Shaping a nanobody to an ArsR family regulator

How does a binder cover greasy side chains without stranding the charges beside them? That is the problem at this site on an ArsR family transcriptional regulator from Cellvibrionales, where leucines and a tryptophan lie among glutamates, glutamines and arginines. Nothing here was measured: all structures and effects on binding are predictions.

Target sequence: MNSFSAIADPTRRRIMESLAQGPLSSGEIAGLFQISAPAVSQHLKTLREAGLVQVRIEAQWRIYELDREGVDKLVAWVSMLGSSEMAGCDYRKHY

Starting nanobody, the first lead: DVQLQASGGGSVQAGGSLRLSCVASQNIDSFIAIGWYRQVPGSQRERVALILKGKIFYAGSVEGRFTISRDNAKNSIYLQMNNLKPEDSAVYYCRALLELIYWGQGTQVTVSS

Modelled complex:
Amino acid sequence: MNSFSAIADPTRRRIMESLAQGPLSSGEIAGLFQISAPAVSQHLKTLREAGLVQVRIEAQWRIYELDREGVDKLVAWVSMLGSSEMAGCDYRKHY
Amino acid sequence: DVQLQASGGGSVQAGGSLRLSCVASQNIDSFIAIGWYRQVPGSQRERVALILKGKIFYAGSVEGRFTISRDNAKNSIYLQMNNLKPEDSAVYYCRALLELIYWGQGTQVTVSS
């Protein structure tokens, strides 16, 4: 699943916003959003396959954090859309 | 808004003990999770000990040596660190999870060989 499809879901966006503040285990995510463990697992799988989160295994813990490369790609795309406002240049007319 | 104040760090020789304290600005009964993390310069913060909905978890490298506890009446959590090793040297942070993640200021732990 590509990153845009992955963030279309509001719950997955909220999970990412929380991970921006620091890494969380799947149990912490389940507690924070009051959703079932299978639902959390499916959301995290979708985000991981889209390259937006990554997982570390620490002993018995699955620790999730944002994948900077995937997030940076989204930031670059959004930045490209806004670039036409710079220096009075219409971005669309150059392409 | 939650403020966390961590203290109790310092220098100790290997084999020694330290006790870290973290005082919260509000009642800790409602926290989803509260725990201790540590960071060596150039590395990511790693989880050391966690209380999550009443269950306690430790990193494998500290199990049997470190004990996390809480005192709800004092809005405090503690990390008792025994049999300290040089590899335990780090800045230690307390963290609370409620509606957001809140971090305390770090407290330095230095263990000399």

Numbering runs sequentially along each chain, without an antibody scheme. At the outset, the nanobody's CDR1 and CDR3 loops meet the target helix bearing Glu28 and Leu32, while CDR2 and the framework meet Trp61 on a target strand. Every mutation is made in the nanobody, and each mutant is compared with the current lead.

Problem: Categorise Y58G in CDR2: affinity-enhancing, affinity-reducing or affinity-neutral.

Solution: Predicted to be strongly affinity-reducing. Tyr58 only grazes target Trp61, yet with glycine no reliable binding arrangement emerges. So light a contact hardly explains the loss; the ring may instead support the nanobody's own structure.

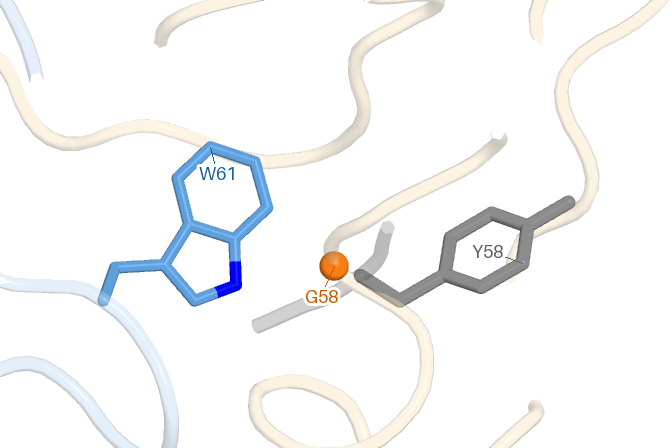
Y58G overlaid on the earlier pose near target Trp61, with the old side chain gray, the new one orange and target residues blue. Only one of the repeated predictions is pictured each time, with dashes for its possible hydrogen bonds; the text goes by what most predictions agree on, which may be fewer bonds.

Problem: Would you expect L97R in CDR3 to help this binder engage the target?

Solution: No, it should hinder engagement severely. Leu97 rests against target Leu24, Glu28 and Leu32, whereas the arginine mutant cannot be placed with confidence. Arginine might seem a partner for Glu28, but burying its charge between two leucines probably costs too much.

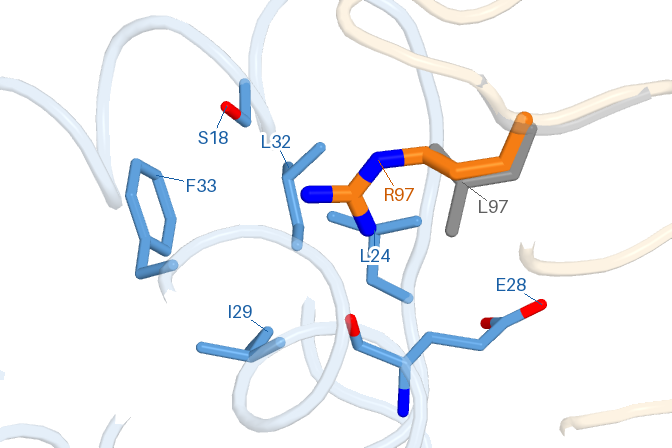
L97R overlaid on the earlier pose, with target Leu24, Glu28, Leu32 and their neighbours.

Problem: Are L52V in CDR2 and L97F and E99P in CDR3 together likely to strengthen binding?

Solution: Yes, likely, and this mutant becomes the current lead. Val52 keeps leucine's contact with target Gly27 and adds Glu28. Phe97 covers the same patch as Leu97 with a broader hydrophobic face. Where Glu99 brushed target Leu32, Pro99 makes a backbone hydrogen bond to target Gln21.

Elsewhere, nanobody Ile32 reaches Glu28, and Arg95 loses its hydrogen bond to the backbone of target Pro23. Framework Arg47 switches its salt bridge from target Glu28 to Glu58, nearing the like charge of target Arg56. This mutant alone cannot apportion credit among the mutations.

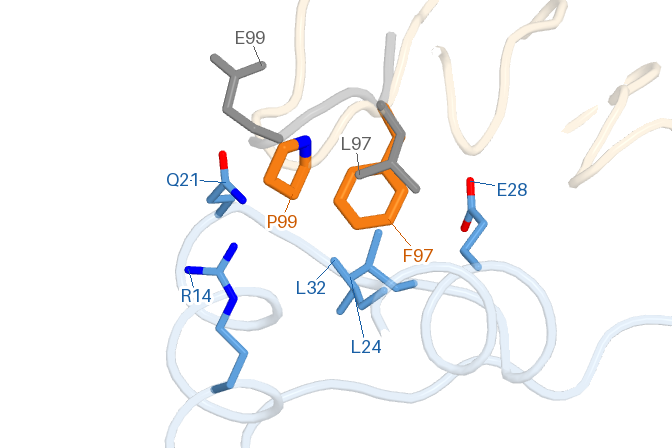
L97F and E99P with target Arg14, Gln21, Leu24, Glu28 and Leu32.

Problem: Which better describes the mutant combining I32N, F57S and I101Y: a stronger binder than the current lead, or a weaker one?

Solution: A much weaker one, by prediction. In the lead, Ile32 of CDR1 lies against target Glu28, Gly31 and Leu32, Phe57 of CDR2 against Gln60 and Trp61, and Ile101 of CDR3 against Gln21 and Leu24. The mutant yields no dependable complex. Lost hydrophobic cover or crowding by tyrosine could be responsible, but no single mutation can be blamed.

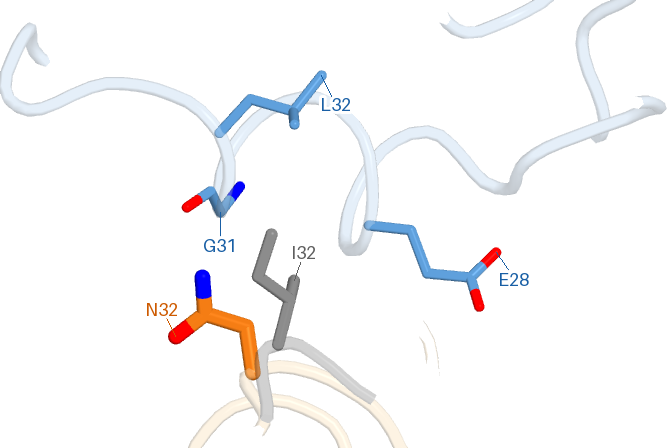
I32N overlaid on the earlier pose, with target Glu28, Gly31 and Leu32.

Problem: Predict the consequence of F57Y for target engagement.

Solution: Probably no change in engagement. Tyrosine leans on target Gln60 and Trp61 just as phenylalanine does, and its hydroxyl finds no target partner. The lead keeps Phe57.

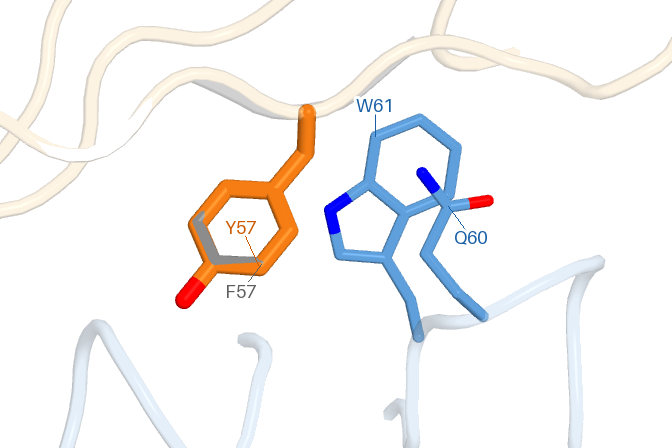
F57Y with target Gln60 and Trp61.

Problem: Determine whether binding rises after P99G.

Solution: No, predicted binding falls sharply. The backbone hydrogen bond to target Gln21 disappears, and Gly99 merely skims target Ser18 and Leu32. Proline restricts backbone rotation, so it plausibly holds CDR3 in a shape that flexible glycine cannot maintain.

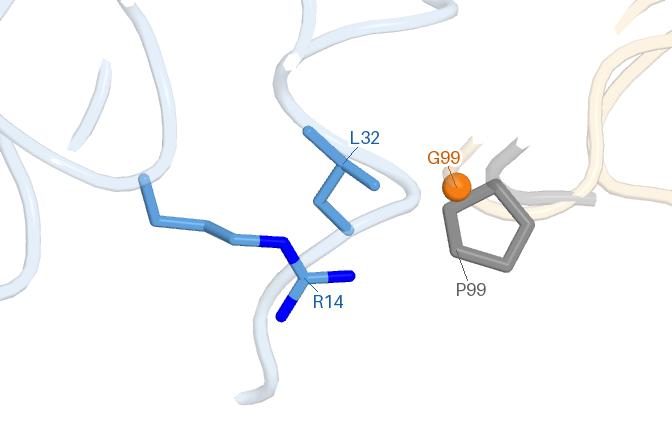
P99G with target Arg14 and Leu32.

Problem: Categorise F57D by its effect on affinity.

Solution: Affinity-enhancing in the model, so Asp57 joins the current lead. Aspartate still touches target Gln60 and Trp61, and nanobody Arg47 gains contact with target Glu58. Asp57 forms no salt bridge with the target, and the contacts leave the gain largely unexplained. An aromatic ring appears dispensable here.

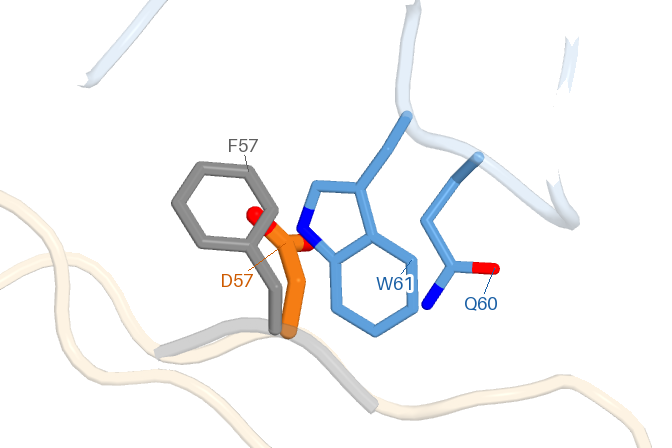
F57D with target Gln60 and Trp61.

Problem: Would you expect L50R in CDR2, with R95H and L100R in CDR3, to help engagement?

Solution: No, they should hinder it greatly. In the lead, Leu50 sits against target Trp61, Arg95 forms a salt bridge with target Glu28, and Leu100 lightly meets target Gln21. No trustworthy pose is found for the mutant. Histidine is shorter than arginine and mostly neutral, and Arg50 puts charge into a hydrophobic contact, but the separate effects are unknown.

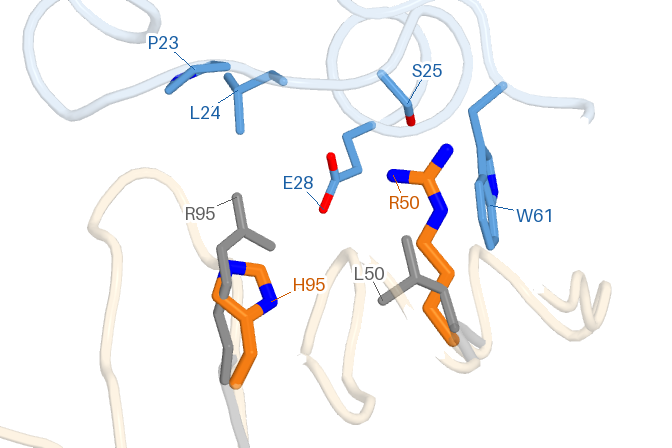
L50R and R95H overlaid on the earlier pose, with target Pro23, Leu24, Ser25, Glu28 and Trp61.

Problem: Is Y58L likely to strengthen binding?

Solution: No, it probably weakens it. The backbone hydrogen bond that Tyr58 now makes to target Gln60 survives with leucine, and nanobody Ala59 even gains contact with target Trp61. The contacts therefore do not explain the decline. As with glycine, loss of the ring may leave CDR2 less well supported.

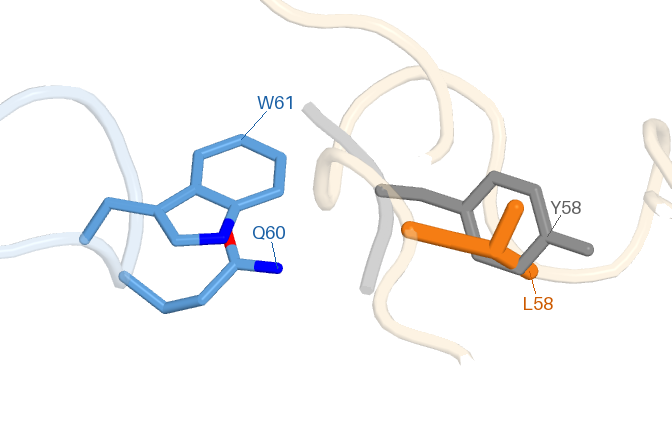
Y58L with target Gln60 and Trp61.

Problem: Is the L50F mutant a stronger binder than the current lead, or a weaker one?

Solution: A weaker one, as modelled. Leu50 fits against target Trp61, but phenylalanine loses that contact and only brushes Glu28. Nanobody Arg47 trades target Glu58 for Glu28 and loses a hydrogen bond to the Pro23 backbone, while nanobody Glu46 approaches the like-charged Glu58. The ring seems too bulky for leucine's place.

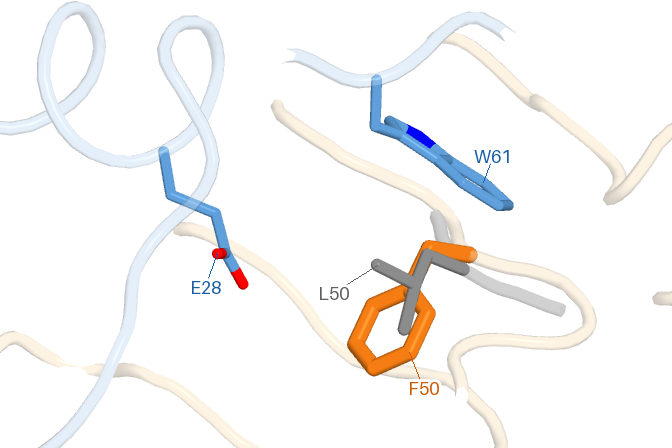
L50F with target Glu28 and Trp61.

Problem: Predict the consequence of V52L for target engagement.

Solution: Probably much weaker engagement. Both side chains touch target Gly27 and Glu28, but with leucine, nanobody Ile32 loses Glu28, and Arg47 gives up the Pro23 backbone and bridges to Glu28. Gly27 has no side chain, so the helix can be approached closely, and the longer leucine may hold the nanobody away. This reversal isolates valine's value in the current lead.

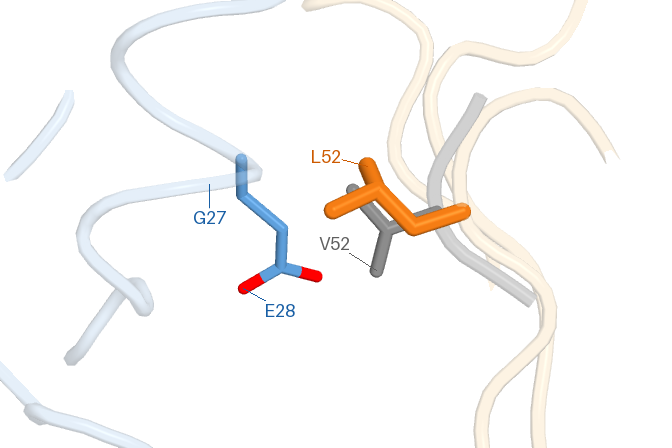
V52L with target Gly27 and Glu28.

Problem: Determine whether binding rises after A33S in CDR1.

Solution: Yes, predicted binding rises, and this mutant becomes the current lead. Serine keeps alanine's contact with target Glu28 and adds a hydrogen bond to it. Satisfying that glutamate with so little extra bulk apparently outweighs nanobody Arg47 losing some contact with target Glu58, including a backbone hydrogen bond.

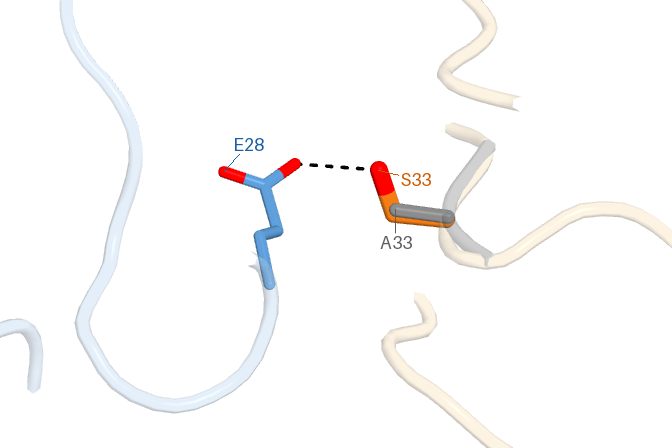
A33S with target Glu28.

Problem: Categorise P99S by its effect on affinity.

Solution: Computed to be affinity-reducing. Serine retains the backbone hydrogen bond to target Gln21, and nanobody Leu100 settles against that residue too. The bond alone thus seems insufficient: as the glycine mutant suggests, proline's stiffness probably matters.

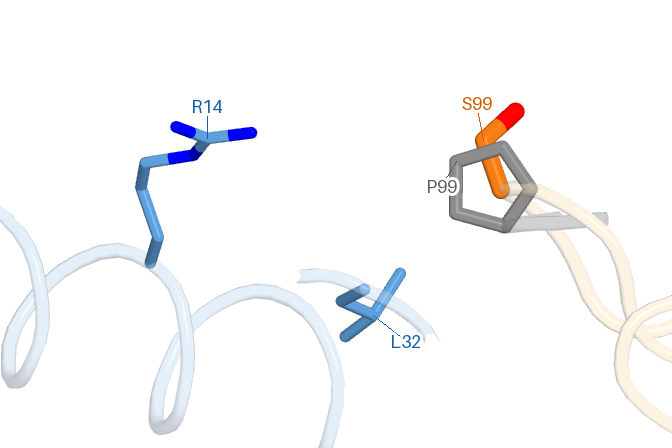
P99S with target Arg14 and Leu32.

Problem: Would you expect Y58F to help this binder engage the target?

Solution: No, predicted engagement seems unaffected, and Tyr58 stays. Phenylalanine preserves the backbone hydrogen bond to target Gln60. Taken with the glycine and leucine mutants, this suggests that the ring matters and the hydroxyl does not.

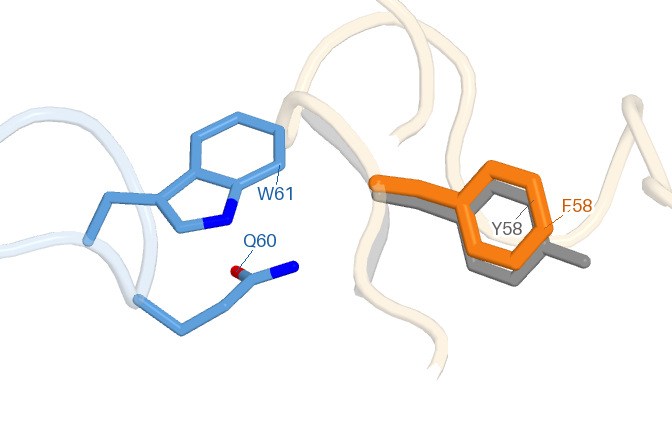
Y58F with target Gln60 and Trp61.

Problem: Are V52L, F97L and P99L together likely to strengthen binding?

Solution: No, they probably weaken it greatly. Leu52 and Leu97 touch the same target residues as valine and phenylalanine, but Leu99 loses the hydrogen bond to Gln21. Nanobody Ile32 and Arg47 shift as they do with V52L alone. That mutation and the loss of proline could account for the fall, leaving the effect of F97L unresolved.

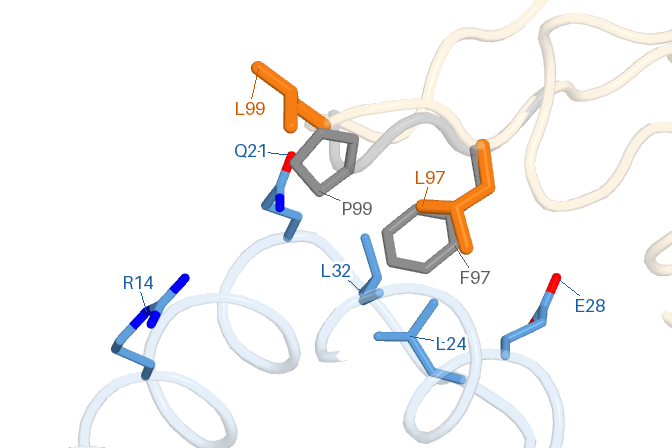
F97L and P99L with target Arg14, Gln21, Leu24, Glu28 and Leu32.

Problem: Does K53N in CDR2 give a stronger binder than the current lead, or a weaker one?

Solution: Neither; it is predicted to bind about equivalently. Lys53 just reaches target Gly31, whereas asparagine forms a hydrogen bond to the backbone of target Gly27. That bond may simply replace one with water. The lead keeps Lys53.

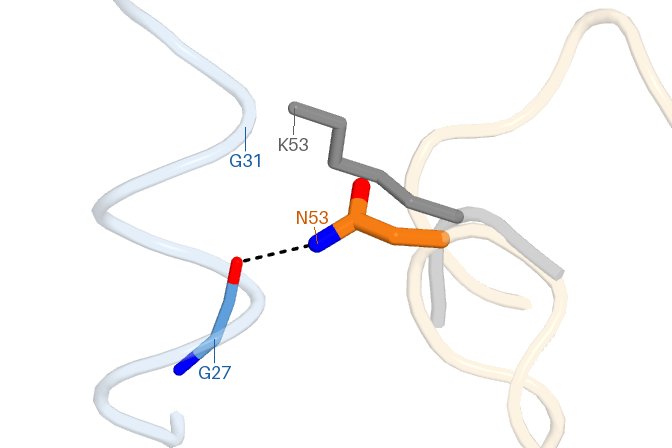
K53N with target Gly27 and Gly31.

The best design overall carries A33S, L52V, F57D, L97F and E99P. It is predicted to bind far better than the starting nanobody, and its interface is modelled with confidence.

Final sequence: DVQLQASGGGSVQAGGSLRLSCVASQNIDSFISIGWYRQVPGSQRERVALIVKGKIDYAGSVEGRFTISRDNAKNSIYLQMNNLKPEDSAVYYCRAFLPLIYWGQGTQVTVSS

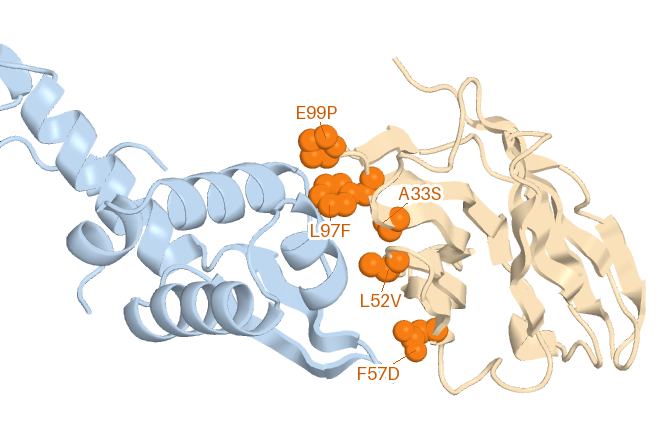
The final complex, with the target pale blue, the nanobody pale orange and side chains that differ from the start as orange spheres.

What does this target want from a binder? The predictions favor a close fit around target Glu28, with a small hydrogen-bond donor at nanobody position 33, a compact valine at 52 and the salt bridge from Arg95. The patch at target Leu24 and Leu32 suits hydrophobic cover from Phe97, flanked by Ile32 and Ile101, though the isoleucines and Arg95 are never changed singly and phenylalanine's advantage over leucine is unproven. Pro99 appears to steady CDR3 beside target Gln21.

Around target Trp61, the predictions favor leucine at nanobody position 50, aspartate over an aromatic at 57 and an aromatic ring at 58, with framework Arg47 bridging to target Glu58. They argue against positive charge at 97, extra bulk at 50 or 52, replacing the proline at 99 and removing the ring at 58.